Residue replacements in a minibinder against the PNKP phosphatase domain

The target is polynucleotide kinase PNKP phosphatase domain-containing protein.

Target sequence: MSAKPCVIVDIDGTLAEFDAEKMRDWVLGSEKQWPPFFEAMADAPPNAAIHKLVALLNATEQAVVICSGRPAAFRLHTEAWLARHGIAYDGLYLRPDGDDGVADEEVKKGLLQQIVADGYRPWLAIDDRQAVVDFWRRAGLTCLQCAPGNF

Starting binder sequence: GLTPGQRARTEAYLRRVEDSYERRRALERSHNRGGPSDPASKAMARIIAEDREALAAAMVRTRARLRQ

The two are predicted to dock like this:
């Protein structure tokens, strides 16, 4: 099979109405604060516009690849949130264990390499955080910034 | 109806949700075997069960879509 065209979609601040700064405070430090993070994530609604856009993409032949700075240690909870809200996807790529101190855009640089190695051909990214939006654009992707992001 | 491509993608998605559900169930069984009952452990047990329920509901919806 030839490379599969895909759209890359971020979670926190993009697909989820969830404060990415709170996520960082709870789960990217040396002492993880699991209960507050899990409860806040479980309560986070999807961003209605992005949720609808992803549903439309899934109704076509476009692959949807979710790429997030969330730690891989919380993969099952993230999968459950996606399932709770009926968000289908073709791939889920998360911050590798041990990378808690690595900037989000550097994490996503590594994840992009894995996405391409897995046979995807990304042509659009959707993200909110300015440093990450700048990264997607430098990597040659059109990037839709769905909200002002100053971290 | 689903096109053959949409069906294949939906079947792949169902397998991922089923796998996640089984891994969550295994964690729930392990957690419930009589570990400490401090507040953090009880909160974690509730979250694990809620996640399992969400995954189970998604499996039901996805299987129904595949039957149409």
């Amino acid at each position: 099979m030839s490379a599969k065209p895909c759209v890359i979609v971020d979670i926190d601040g993009t697909l989820a109405e969830f404060d990415a700064e709170k996520m960082r405070d709870w789960v990217l430090g040396s002492e993880k604060q699991w209960p507050p993070f899990f409860e806040a994530m479980a309560d986070a609604p999807p961003n209605a516009a992005i949720h609808k856009l992803v549903a439309l993409l899934n109704a076509t032949e476009q692959a949807v690849v979710i790429c997030s700075g969330r730690p891989a240690a919380f993969r099952l909870h993230t999968e459950a949130w996606l399932a709770r809200h009926g968000i289908a996807y073709d791939g889920l790529y998360l911050r590798p264990d041990g990378d808690d101190g690595v900037a989000d855009e550097e994490v996503k640089k590594g994840l992009l390499q894995q996405i391409v190695a897995d046979g995807y051909r990304p042509w659009l990214a959707i993200d909110d955080r300015q440093a990450v939006v700048d990264f997607w654009r430098r990597a040659g992707l059109t990037c839709l910034q769905c909200a002002p992001g100053n971290f | 109806g689903l096109t053959p491509g949409q069906r294949a993608r939906t079947e792949a998605y169902l397998r991922r949700v089923e796998d996640s559900y089984e891994r969550r169930r295994a964690l729930e069984r392990s957690h419930n075997r009589g570990g400490p009952s401090d507040p953090a452990s009880k909160a974690m047990a509730r979250i694990i069960a809620e996640d399992r329920e969400a995954l189970a509901a998604a499996m039901v919806r996805t299987r129904a879509r595949l039957r149409q």

Every structure and binding effect described here is a computed prediction, not a measurement.

Each mutant is compared with the template, the best design so far. The first carries L55->R, in the binder's second helix, where leucine rests against target A80. Is it predicted to be a better binder, a worse one, or equivalent? Much worse. No reliable bound arrangement emerges, probably because a long, charged side chain suits this small nonpolar contact poorly.

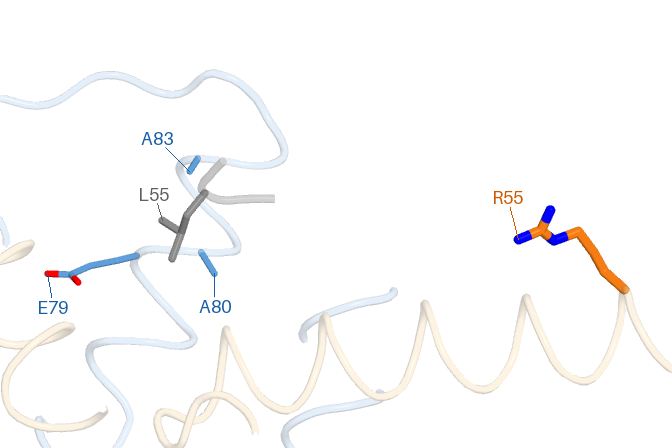
L55->R is overlaid on the template's pose near target E79, A80 and A83, with the old side chain gray, the new one orange and target residues blue. In every panel, a dashed line is a polar contact in that particular model; only those that persist from model to model count as bonds in the text.

Binder Q6, in the first helix, hydrogen-bonds to the backbone of target A59. Does Q6->V send predicted binding up, down, or leave it flat? Up. Valine gives up that bond and settles against target T60, where a compact nonpolar group may fit better than a flexible amide. V6 joins the template.

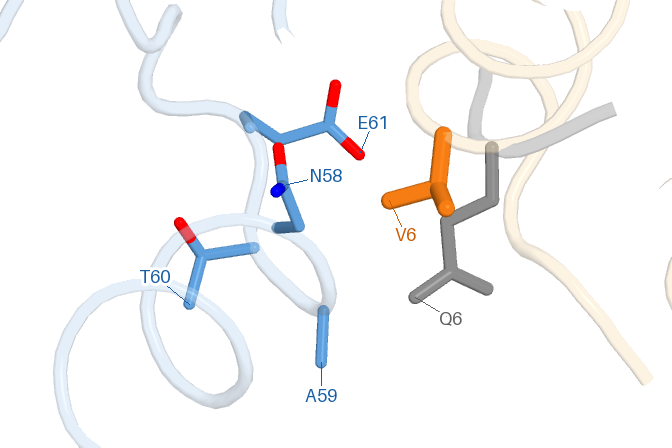
Q6->V is shown with target N58, A59, T60 and E61.

How is modelled binding affected by L55->F, which replaces the binder leucine touching target A80? Very negatively. The mutant cannot be placed on the target with any certainty. Phenylalanine is still hydrophobic, so its bulk or rigid shape is the likely problem.

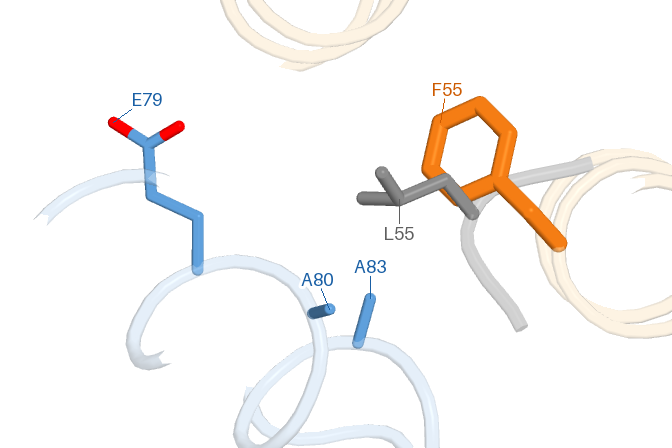
L55->F is overlaid on the template's pose beside target E79, A80 and A83.

Binder R9, in the first helix, hydrogen-bonds to the backbone of target N58, T60 and Q62, makes a further bond to N58, and forms a salt bridge with D90. Is R9->Q expected to hold the target more firmly than the template does? No, far less firmly, and its placement is uncertain. Glutamine is shorter and neutral, so it presumably cannot sustain this network.

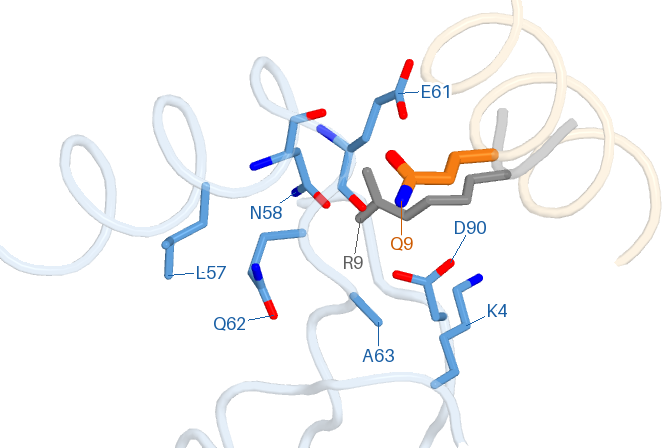
R9->Q is shown among target residues including N58, Q62 and D90.

Evaluate R61->Q, which replaces a second-helix arginine bonded to the backbone of target A83: is the predicted binder better, worse, or equivalent? Much worse, with no dependable model of the complex. Target A83 lies near the end of a helix, where exposed carbonyls welcome a positive hydrogen-bond donor. Glutamine may lack the necessary reach and charge.

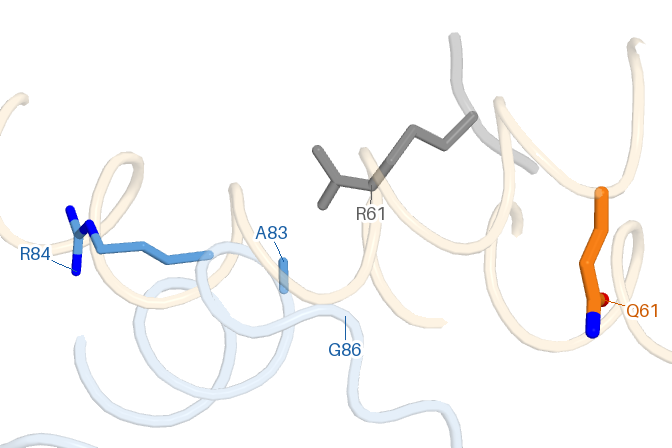
R61->Q is overlaid on the template's pose near target A83, R84 and G86.

Binder A49, in the second helix, makes no lasting contact with the target. Up, down, or flat: what does A49->R do to computed binding? Flat. Arginine finds no steady partner either, probably because this position faces solvent. The template keeps alanine.

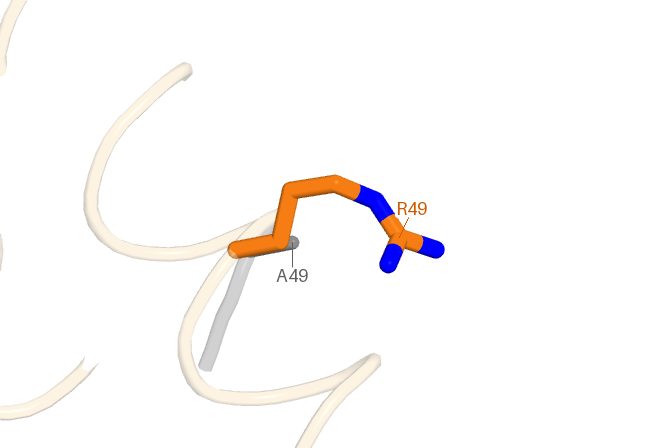
A49->R is shown with no target residue close enough to draw.

Binder Y13, in the first helix, lies against target A88 and Y89. How is predicted binding affected by Y13->I? It falls sharply, and no convincing complex forms in the model. A short, branched side chain probably cannot cover this loop as a broad aromatic ring does.

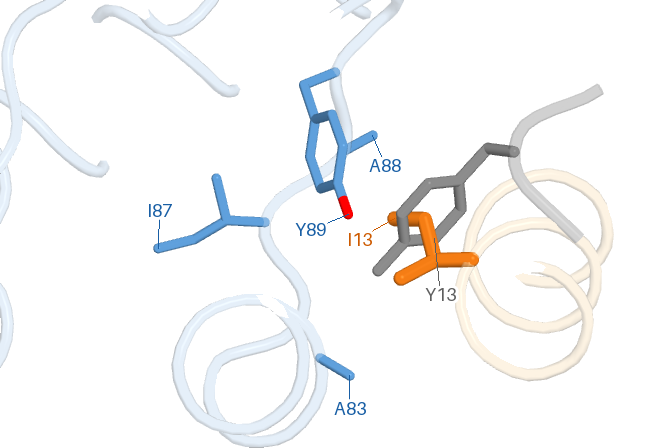
Y13->I is shown with target A83, I87, A88 and Y89.

Does Y13->R, replacing that same ring beside target A88 and Y89, give a firmer predicted grip than the template? No, a far weaker one. Yet arginine touches target N58 and A88, hydrogen-bonds to N58 and the Y89 backbone, and pairs with D90, while binder V6 loses its contact with T60. The new bonds do not explain the drop, but both replacements suggest that the ring's shape matters here.

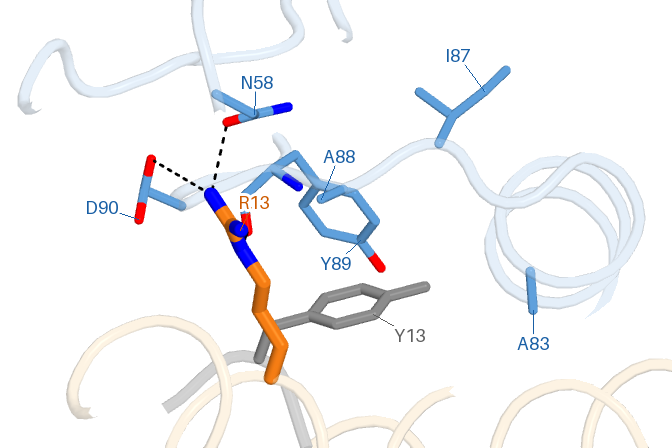
Y13->R is shown with target residues including N58, A88, Y89 and D90.

Binder A43, in the second helix, only grazes target E39. Is the A43->R mutant predicted to be better, worse, or equivalent? Better. Arginine forms a salt bridge with E39 and lies along target P35 and P36, and binder I47 also gains contact with P35. A long nonpolar stem with a positive tip seems well matched to prolines beside an acid. The template now carries V6 and R43.

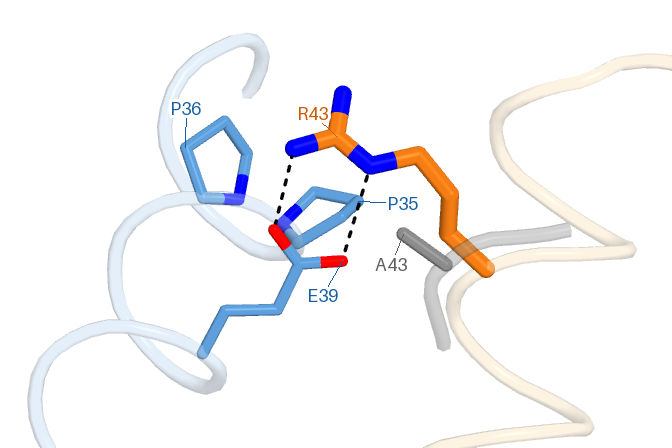
A43->R is shown with target P35, P36 and E39.

On this updated template, L55->F again replaces the leucine resting on target A80. Does expected binding go up, go down, or stay flat? Far down, again without a trustworthy bound structure. The gain at position 43 does not rescue a ring that is probably too bulky for this spot.

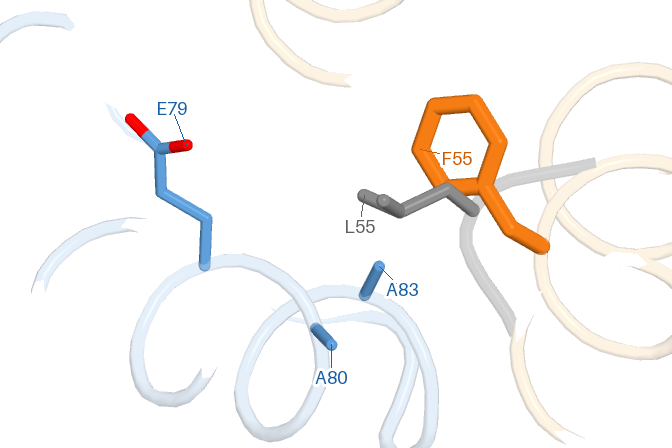
L55->F is overlaid on the updated template's pose beside target E79, A80 and A83.

Binder R23, in the first helix, leans on target L76. How is computed binding affected by R23->K? Negatively. Lysine keeps the charge and the L76 contact, but farther away binder R43 loses touch with target P35 and P36, and binder I47 with P35. Whether these distant changes cause the decline is unclear.

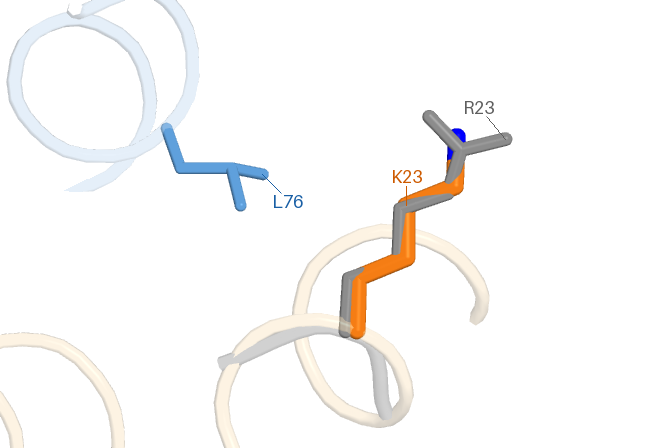
R23->K is shown with target L76.

The neighboring binder R24 also touches target L76. Is R24->M predicted to bind more firmly than the template? No, about as firmly. Methionine contacts target L76 and H77, suggesting that a long nonpolar stem is enough here. Binder R43 and I47 lose the same proline contacts as in the previous mutant, so that loss alone is a poor explanation for the lysine result. The template keeps R24.

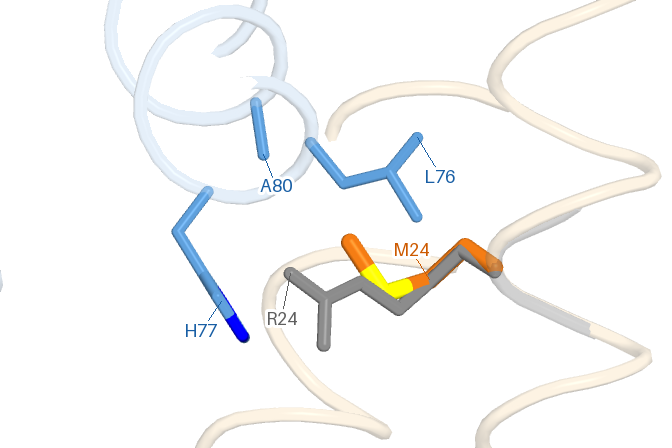
R24->M is shown with target L76, H77 and A80.

Evaluate L27->Y, at a first-helix position with no persistent target contact: is the modelled binder better, worse, or equivalent? Much worse, and its position on the target is unresolved. Interface contacts offer no explanation, though the larger ring might disturb packing between the binder's own helices.

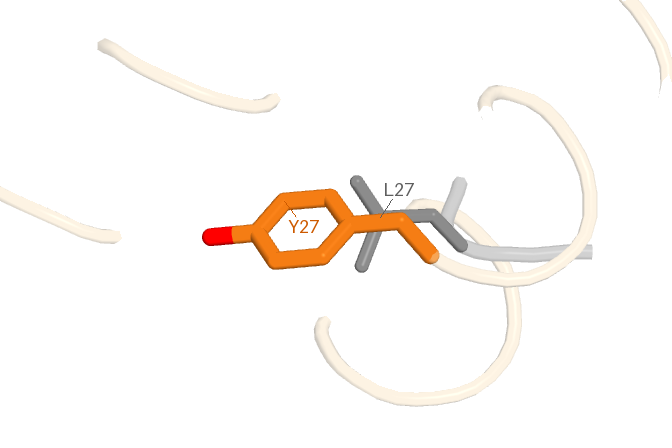
L27->Y is overlaid on the template's pose, with no target residue close enough to draw.

Binder R65, late in the second helix, just brushes target N58. Up, down, or flat: where does R65->F take predicted binding? Down. Phenylalanine finds no stable contact, while binder R43 loses target P36 and binder I47 loses P35 and E39. A polar side chain may suit this edge better, but the cause is uncertain.

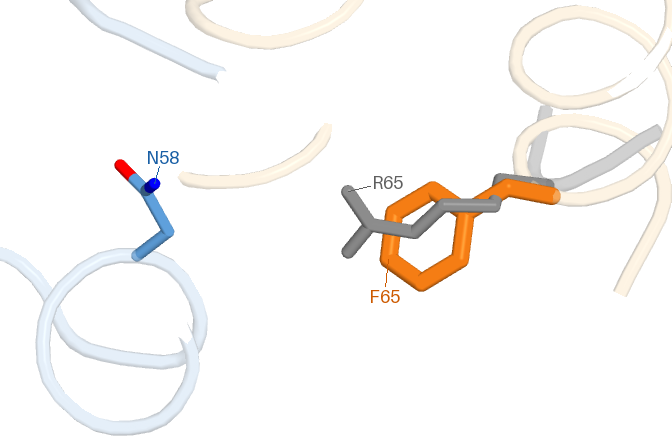
R65->F is shown with target N58.

How is expected binding affected by R43->E, which replaces the binder arginine that lies along target P35 and P36 and pairs with E39? Very negatively, leaving no credible bound model. Reversing the charge probably turns attraction to E39 into repulsion, consistent with the earlier gain from arginine over alanine.

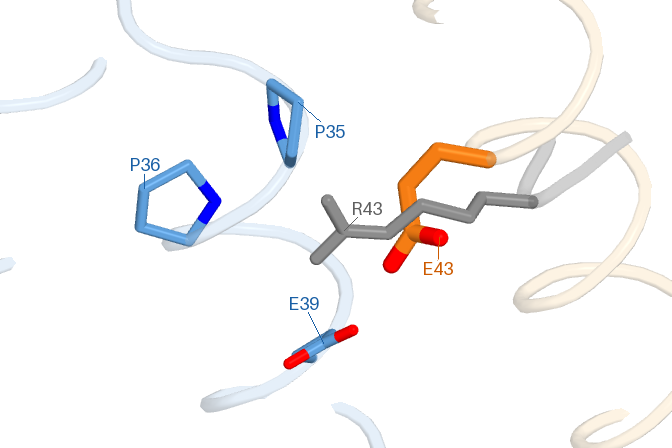
R43->E is shown with target P35, P36 and E39.

Binder S30, in the first helix, has no regular partner on the target. Does S30->A give a firmer hold in the prediction? No, much the same hold. Alanine also stays clear of the target, and the hydroxyl appears dispensable. The template keeps serine.

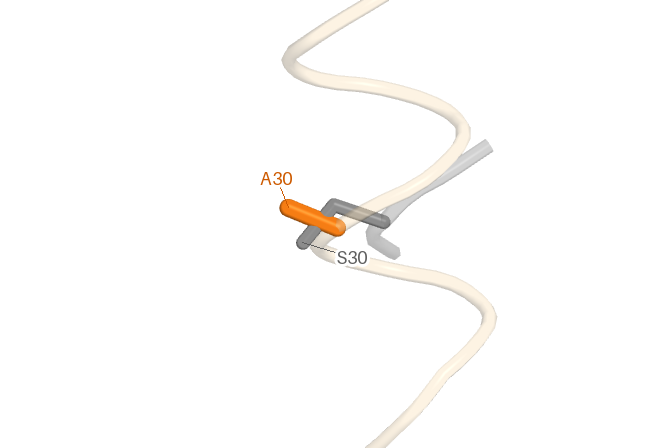
S30->A is shown with no target residue close enough to draw.

Evaluate R9->L, which replaces the binder arginine bonded to target N58, T60 and Q62 and both touching and charge-paired with D90: is the predicted binder better, worse, or equivalent? Much worse, with no well-defined complex. Leucine's side chain offers neither hydrogen bonds nor charge. Together with the glutamine result, this suggests that the site needs arginine's long reach and positive, bond-donating tip.

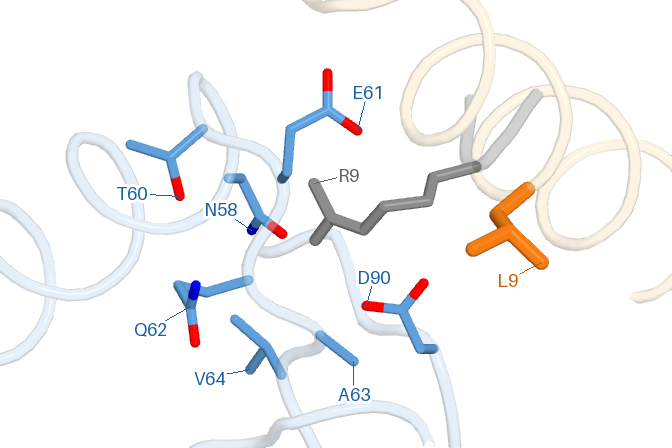
R9->L is overlaid on the template's pose among target residues including N58, T60, Q62 and D90.

The best design overall carries Q6->V + A43->R. It is predicted to bind better than the starting design, and its interface is modelled with confidence.

Final binder sequence: GLTPGVRARTEAYLRRVEDSYERRRALERSHNRGGPSDPASKRMARIIAEDREALAAAMVRTRARLRQ

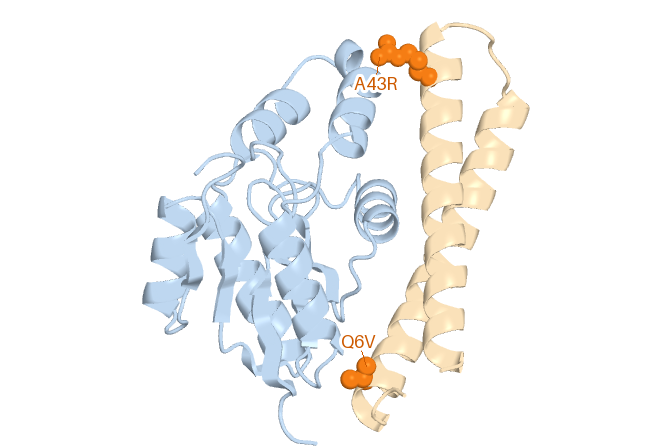
The whole final complex is shown with the target pale blue, the binder pale orange and the side chains that differ from the start as orange spheres.

On the binder's first helix, the predictions favor arginine at 9 for target D90 and the N58 to Q62 backbone, tyrosine at 13 against A88 and Y89, and compact valine at 6 against T60. Near target L76, they prefer arginine to lysine at 23 and accept either arginine or methionine at 24.

On the second helix, they favor arginine at 43 for target P35, P36 and E39, leucine at 55 against A80, and arginine at 61 for the A83 backbone. Other modelled contacts remain untested by replacement, including binder M44 and I47 against target F38, binder D51 with target H77 and R84, and binder S20 with target E79.

The predictions argue against a negative charge at binder position 43, a charged or aromatic side chain at 55, and giving up the ring at 13 or the arginines at 9 and 61. They also disfavor the aromatic replacements at 27 and 65, though neither position holds the target steadily, while the changes tried at 30 and 49 make little computed difference.